# Tuning an antibody Fv against the BON domain of OsmY

The target is a BON domain from osmotically-inducible protein Y of Escherichia coli.

Target sequence: GDTATTSEIKAKLLADDIVPSRHVKVETTDGVVQLSGTVDSQAQSDRAESIAKAVDGVKSVKNDLKTK

Starting Fv: VH: EVQLLESGGGLVQPGGSLRLSCAASGFTISEYDMSWVRQAPGKGLEWVSSIMSDDDDTYYADSVKGRFTISRDNSKNTLYLQMNSLRAEDTAVYYCAREKNSDSGYSSGMDVWGQGTTVTVSS VL: QAVLTQPASLSASPGASASLTCTLRSGINVGGLSIYWYQQKPGSPPQYLLRYFSDSNKQQGSGVPSRFSGSKDASANAGILLISGLQSEDEADYYCMIEHRGADVFGGGTKLTVL

In silico complex, binder last:
């Protein structure tokens, strides 16, 4: 369900070498994932989105991450 | 004036417990990410734990997971580190540190540090 | 292999410049990360100096003189702290730090001696 999807996305973000994952907030509602918070660059934002999209159960990702 | 003041350090035997406190003044602790960082005698800095301002998520170094718990009491403007099952390698000066919250989108690193409190774990 | 590697010591003369390196483990690209720098004098807590991601994305710590600056050497996979116009009070330990896999990771520190 949505809780398991959120947990898997957060685990994959924590395993990434580049994304500042503690600053990326993940909420999932009916398979729609919202990413929010602040990262250092657009590349980090795109990378976080790609990680979330790859998780089973994700229908779409709304990427609201801001860059410093 | 922005200040952090640690307390609660002391001498404890292996397997014992201590709770460290970090009293904040001059700012509201709930608005900032807060961290504990330790330094063993003659050694470098080692991050221990952080608590995030926006959702209170907590993070721990592998060396302390399952033994240490970070928390804060916003009504007392105080950060805590509960340390259980202490080991000799936990001997260090423990600092609390503030990281400027990313509410405006920026981190300024650990911009305020306390003076530290010493924990000695020895038979 | 350590995530961050710093030389243990470095010496430089008053008025000269010191270039302190912070090398990332192979496989972690310095170009994609903010590098944080801290100074620690004996008997004192660390003090934040600066963060460097790029020339357009950096931050100087409050009250830190502009003679402290950050950069990166992509070919060496390293963050760089440059201290120009060295003064005797710059003698200290210097630590780099990154956020990596949910942790804050410090380098081992460099002891800078000003002779």

The site is mostly loops, including acidic D17 and D40 and basic R22 and K68, with K25 on a strand. Binder residues are marked VH or VL and numbered sequentially along each chain; unmarked residues are the target's. All structures and outcomes here are computed, and none comes from an experiment.

## The CDR3 loops and their neighbours

Q: Can the variant with VH G105Q, VH Y106W and VL Y36T out-bind the starting design?

A: No, it is predicted to tie. The broader ring of VH W106 extends from K68 to P20, H23 and T38. Backbone hydrogen bonds to K68 appear, but VL Y36's bond to it and VH D54's salt bridge with K25 disappear, perhaps cancelling the gains.

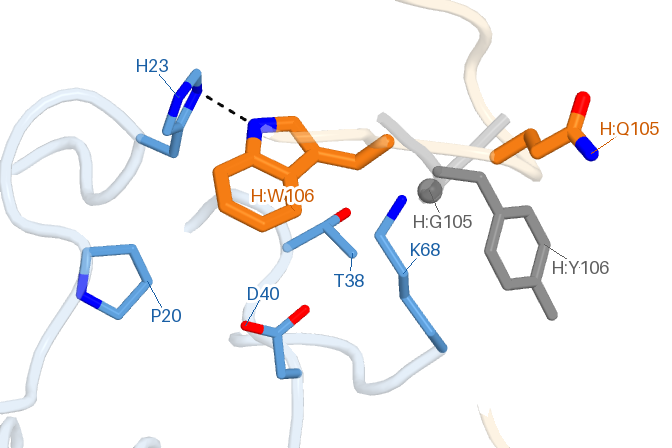
VH Y106W and VH G105Q near P20, H23, T38 and K68, with old side chains gray, new ones orange and target residues blue. Throughout, dashed lines are the polar contacts of just the one model drawn; only those that persist from model to model count as bonds in the text.

Q: How do VL L33M and VL D104E affect the binder?

A: It probably underperforms the running best. VL L33 rests against I18, whereas methionine only grazes D17. VL E104 keeps the salt bridge with R22, so the lost hydrophobic contact, or weaker engagement of K25, may be responsible.

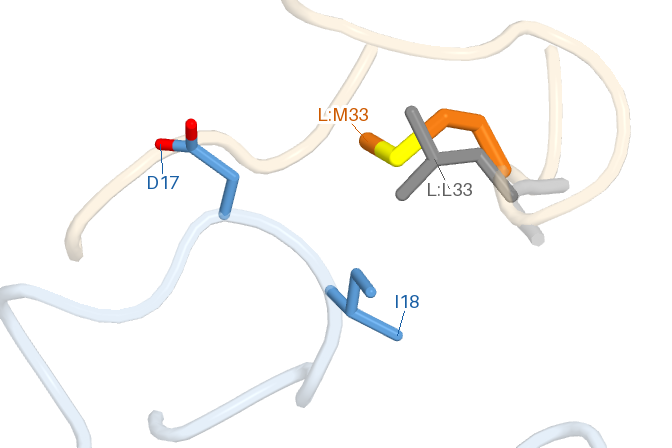
VL L33M beside target D17 and I18.

Q: Could VH M52W, VH Y106Q and VH S107D cost the binder some grip?

A: Yes, the predicted grip loosens greatly. Tryptophan spreads from R22 onto L14 and S21, but VH S50 loses its hydrogen bond to R22, and VH Q106 scarcely reaches K68. VH D107 pairs with K68 while sitting near D40, which may repel it.

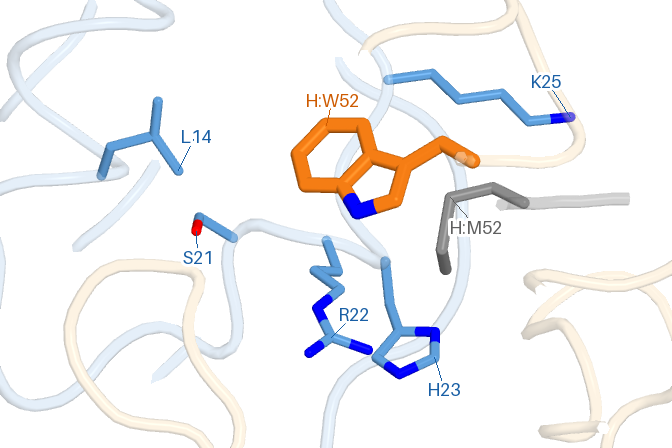
VH M52W among target L14, S21 and R22.

Q: With VL I28V and VL D104Q, would the binder hold on more firmly?

A: No, slightly less firmly in the model. Either residue at VL 28 only brushes D17. Neutral VL Q104 lies against R22 without aspartate's salt bridge, a loss perhaps softened by a new one from VH E99.

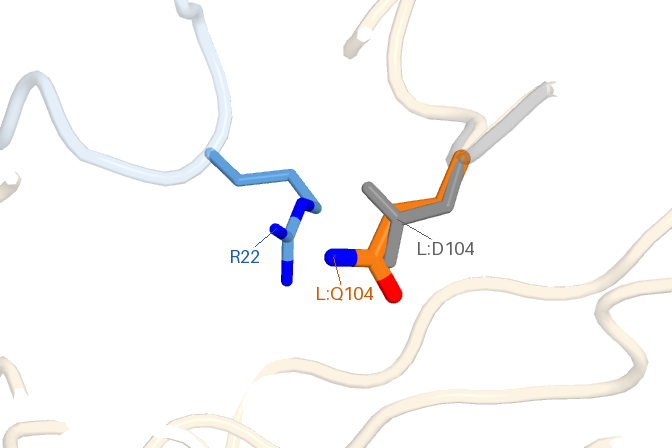
VL D104Q beside target R22.

## VL CDR2 and VH CDR3

Q: Is combining VH G105L, VL F53M and VL H100Y deleterious to binding?

A: No, it is predicted to be neutral. Methionine gives up the ring's packing against D40 and S41, while VH L105 gains a backbone hydrogen bond with K68. Tyrosine at VL 100 bonds to D17 just as histidine does.

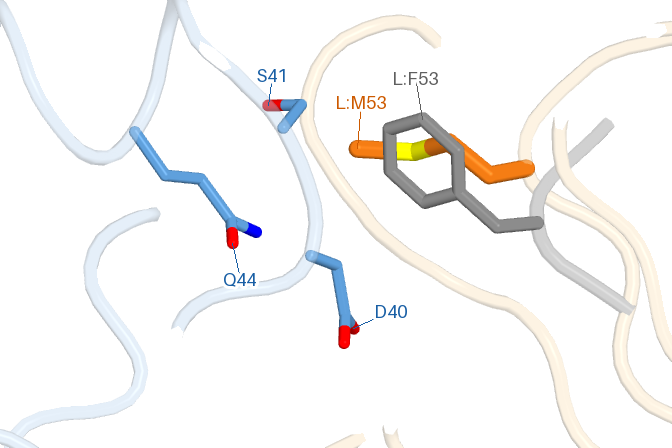
VL F53M near target D40, S41 and Q44.

Q: How should the variant with VH G105L, VH Y106P and VL F53Y rank?

A: Above the running best in predicted binding, so all three mutations are carried forward. VL Y53 keeps a ring against D40 and S41 and adds a hydrogen bond to S41, a plausible source of the gain. Neither new VH residue holds a steady contact, though proline may stiffen the loop.

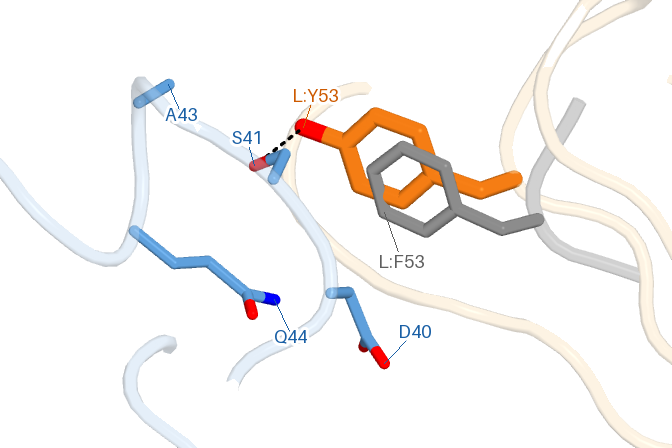
VL F53Y near target D40, S41, A43 and Q44.

## The VL loops and VH CDR2

Q: Can the variant with VL N29M, VL L33K and VL G102W out-bind the running best?

A: No, it is predicted to fall far short. VL K33 trades packing against I18 for a hydrogen bond to D17's backbone, VL M29 loses a faint I18 contact, and VL W102 merely skims L14 and R22. Again, I18 seems to prefer leucine opposite it.

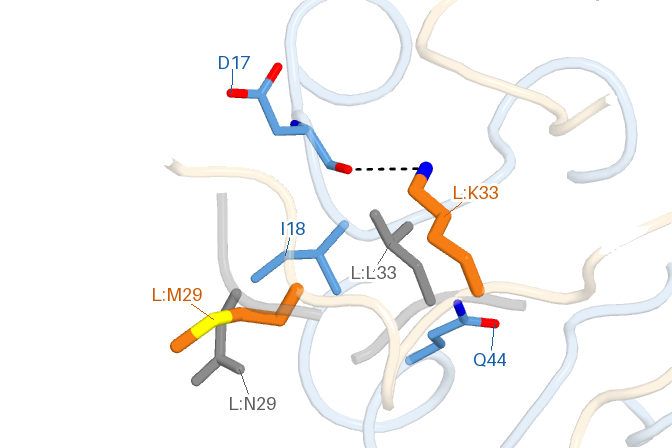
VL L33K and VL N29M near target D17, I18 and Q44.

Q: What do VH D54W, VH S107D and VL R51W do to binding?

A: The variant probably matches the running best. VH W54 covers S36 and G37 as well as K25, VH D107 forms a salt bridge with K68, and framework VL W51 removes a positive charge beside that lysine. The contacts do not explain why no gain follows.

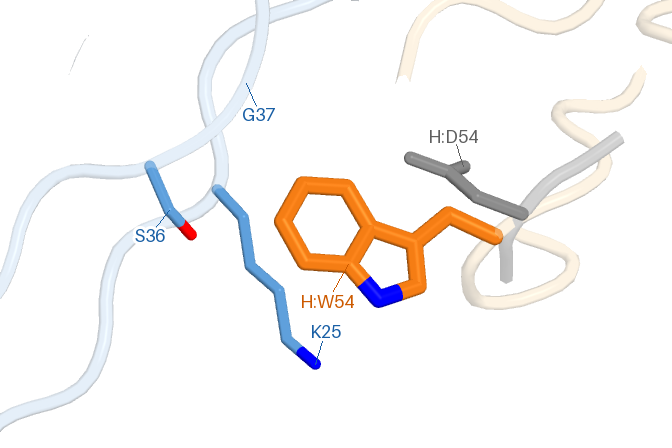
VH D54W beside target K25, S36 and G37.

Q: Could VL Y53Q, VL E99T and VL G102E weaken the binder's grip?

A: Yes, the modelled grip loosens sharply. Glutamine loses the ring's packing and the S41 hydrogen bond, and VL T99 touches H23 without bonding to it. VL E102 gains contacts with L14 and R22, apparently too little to compensate.

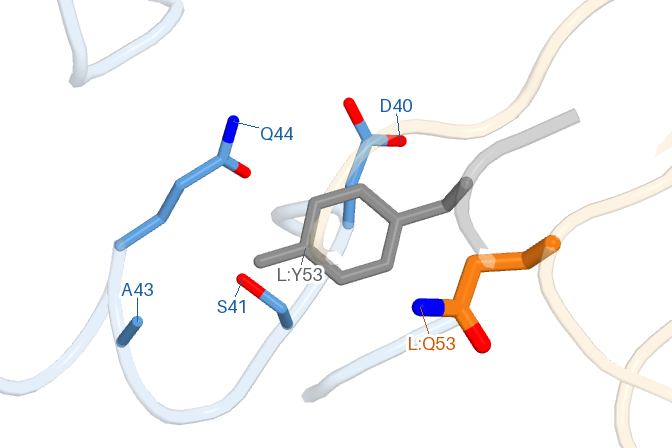
VL Y53Q near target D40 and S41.

## Around D17 and H23

Q: Would VH D57E, VH E99G and VL H100Y give a firmer hold?

A: Yes, slightly firmer by prediction, making this the running best. The longer VH E57 reaches K10 for a salt bridge, glycine removes an acid that hardly meets R22, and VL Y100 preserves the D17 bond. VH D33 also gains a hydrogen bond to H23, and no single mutation can be credited.

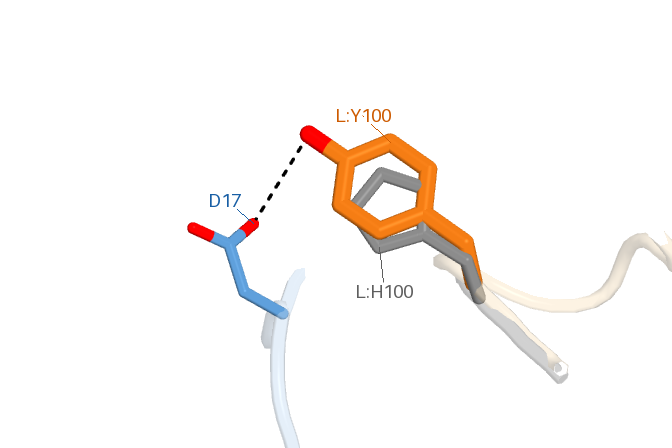
VL H100Y beside target D17.

Q: Are VH K100L and VL Y100H deleterious together?

A: No, they are predicted to be advantageous, and both are kept. The restored VL histidine still bonds to D17. Leucine gives up lysine's contacts with H23 and T38, but VH D54 now bonds to H23, and VH P106 engages H23 and K68. The benefit may therefore come indirectly, from a resettled loop.

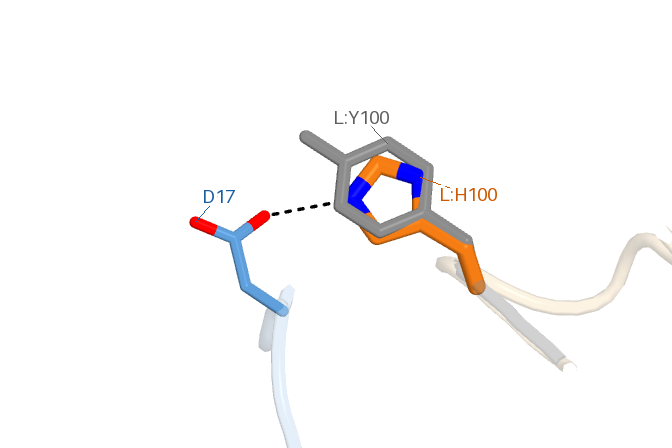
VL Y100H beside target D17.

Q: Where does the variant with VH D54S, VL G31E and VL H100Y rank?

A: Level with the running best in computed binding. VL E31 finds no stable partner, and VL Y100 again maintains the D17 bond. Serine drops VH D54's bonds to H23 and K25, so the contacts leave the tie unexplained.

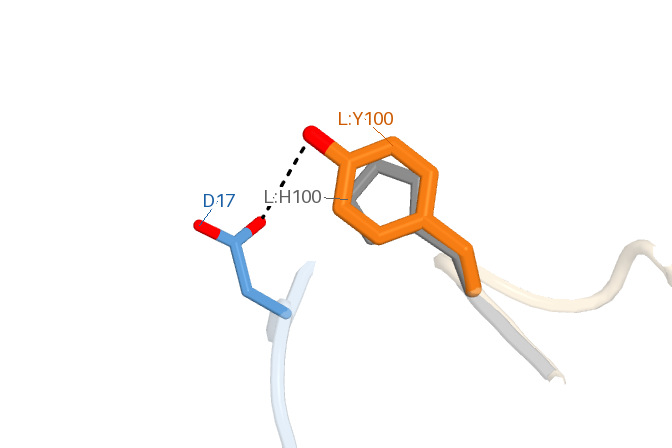
VL H100Y next to target D17.

## Around R22 and K25

Q: Can the variant with VH M52L, VH G99E and VH S107P out-bind the running best?

A: No, its predicted binding falls far short. Leucine keeps methionine's contact with R22 but not H23, which bonds to VH E99 instead of VH D54. VH P107 lies against T38 and K68, though consecutive prolines may constrain the loop unfavorably.

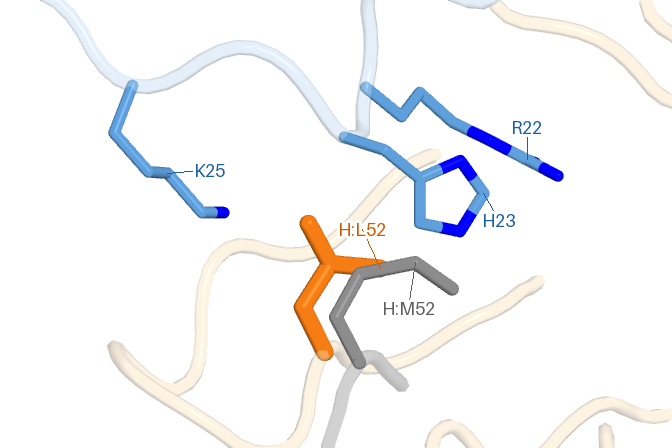
VH M52L near target R22, H23 and K25.

Q: How does the binder fare with VH D54Q, VL I28H and VL Y53S?

A: It probably underperforms the running best by a wide margin. VL H28 adds a hydrogen bond to D17, but glutamine loses the H23 and K25 bonds, and little VL S53 hardly reaches S41. Since other variants tolerate replacing VH D54, the missing tyrosine is the likelier cause.

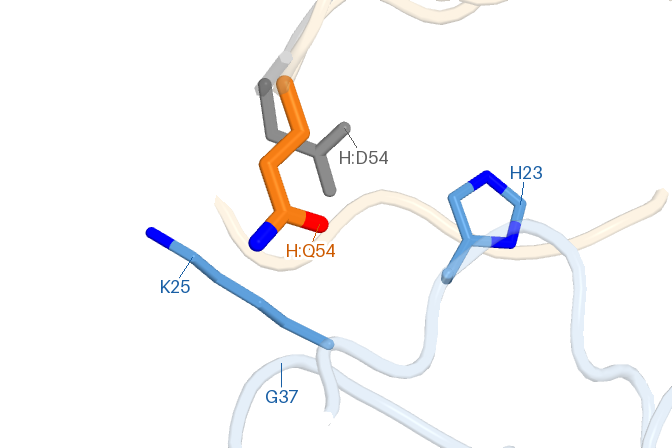
VH D54Q near target H23, K25 and G37.

Q: Could VH D33S, VH M52W and VL E99Q cost the binder some grip?

A: Yes, a great deal in the prediction. Serine loses the H23 hydrogen bond, and tryptophan touches H23 but leaves R22. VL Q99 retains the bonds to the S21 and R22 backbone but cannot form the salt bridge, suggesting that charge matters here.

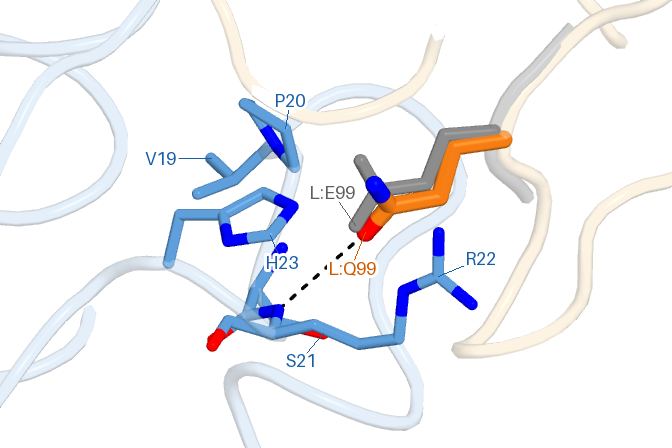
VL E99Q among target P20, S21, R22 and H23.

## The whole interface

The overall best carries VH D57E, E99G, K100L, G105L and Y106P, plus VL F53Y. It is predicted to bind far better than the start, with a confidently modelled interface.

Final Fv: VH: EVQLLESGGGLVQPGGSLRLSCAASGFTISEYDMSWVRQAPGKGLEWVSSIMSDDDETYYADSVKGRFTISRDNSKNTLYLQMNSLRAEDTAVYYCARGLNSDSLPSSGMDVWGQGTTVTVSS VL: QAVLTQPASLSASPGASASLTCTLRSGINVGGLSIYWYQQKPGSPPQYLLRYYSDSNKQQGSGVPSRFSGSKDASANAGILLISGLQSEDEADYYCMIEHRGADVFGGGTKLTVL

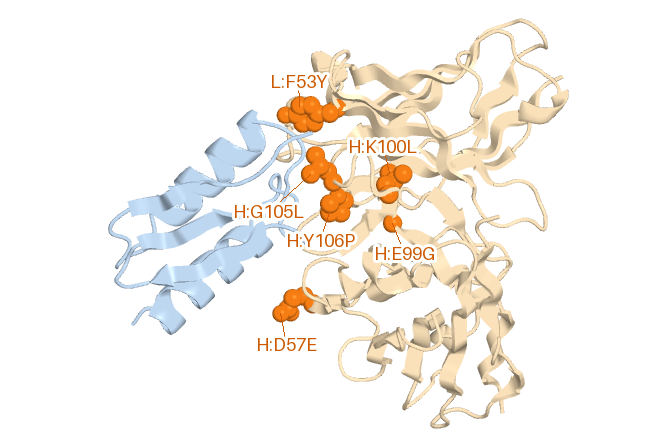
The final complex, with the target pale blue, the binder pale orange and side chains that differ from the start as orange spheres.

Because mutations come in groups, each position's preference is an inference. The predictions favor acids at VL 99 and VL 104 for R22, aspartate at VH 33 for H23, and flexible methionine at VH 52 against both. They also favor tyrosine at VL 53 for S41 and leucine at VL 33 for I18. D17 pairs with VL R101 and accepts histidine or tyrosine at VL 100, while the acid at VH 54, facing K25, appears replaceable.

The predictions argue against neutralizing the VL acids around R22, placing serine or glutamine at VL 53, or replacing VH M52 or VL L33.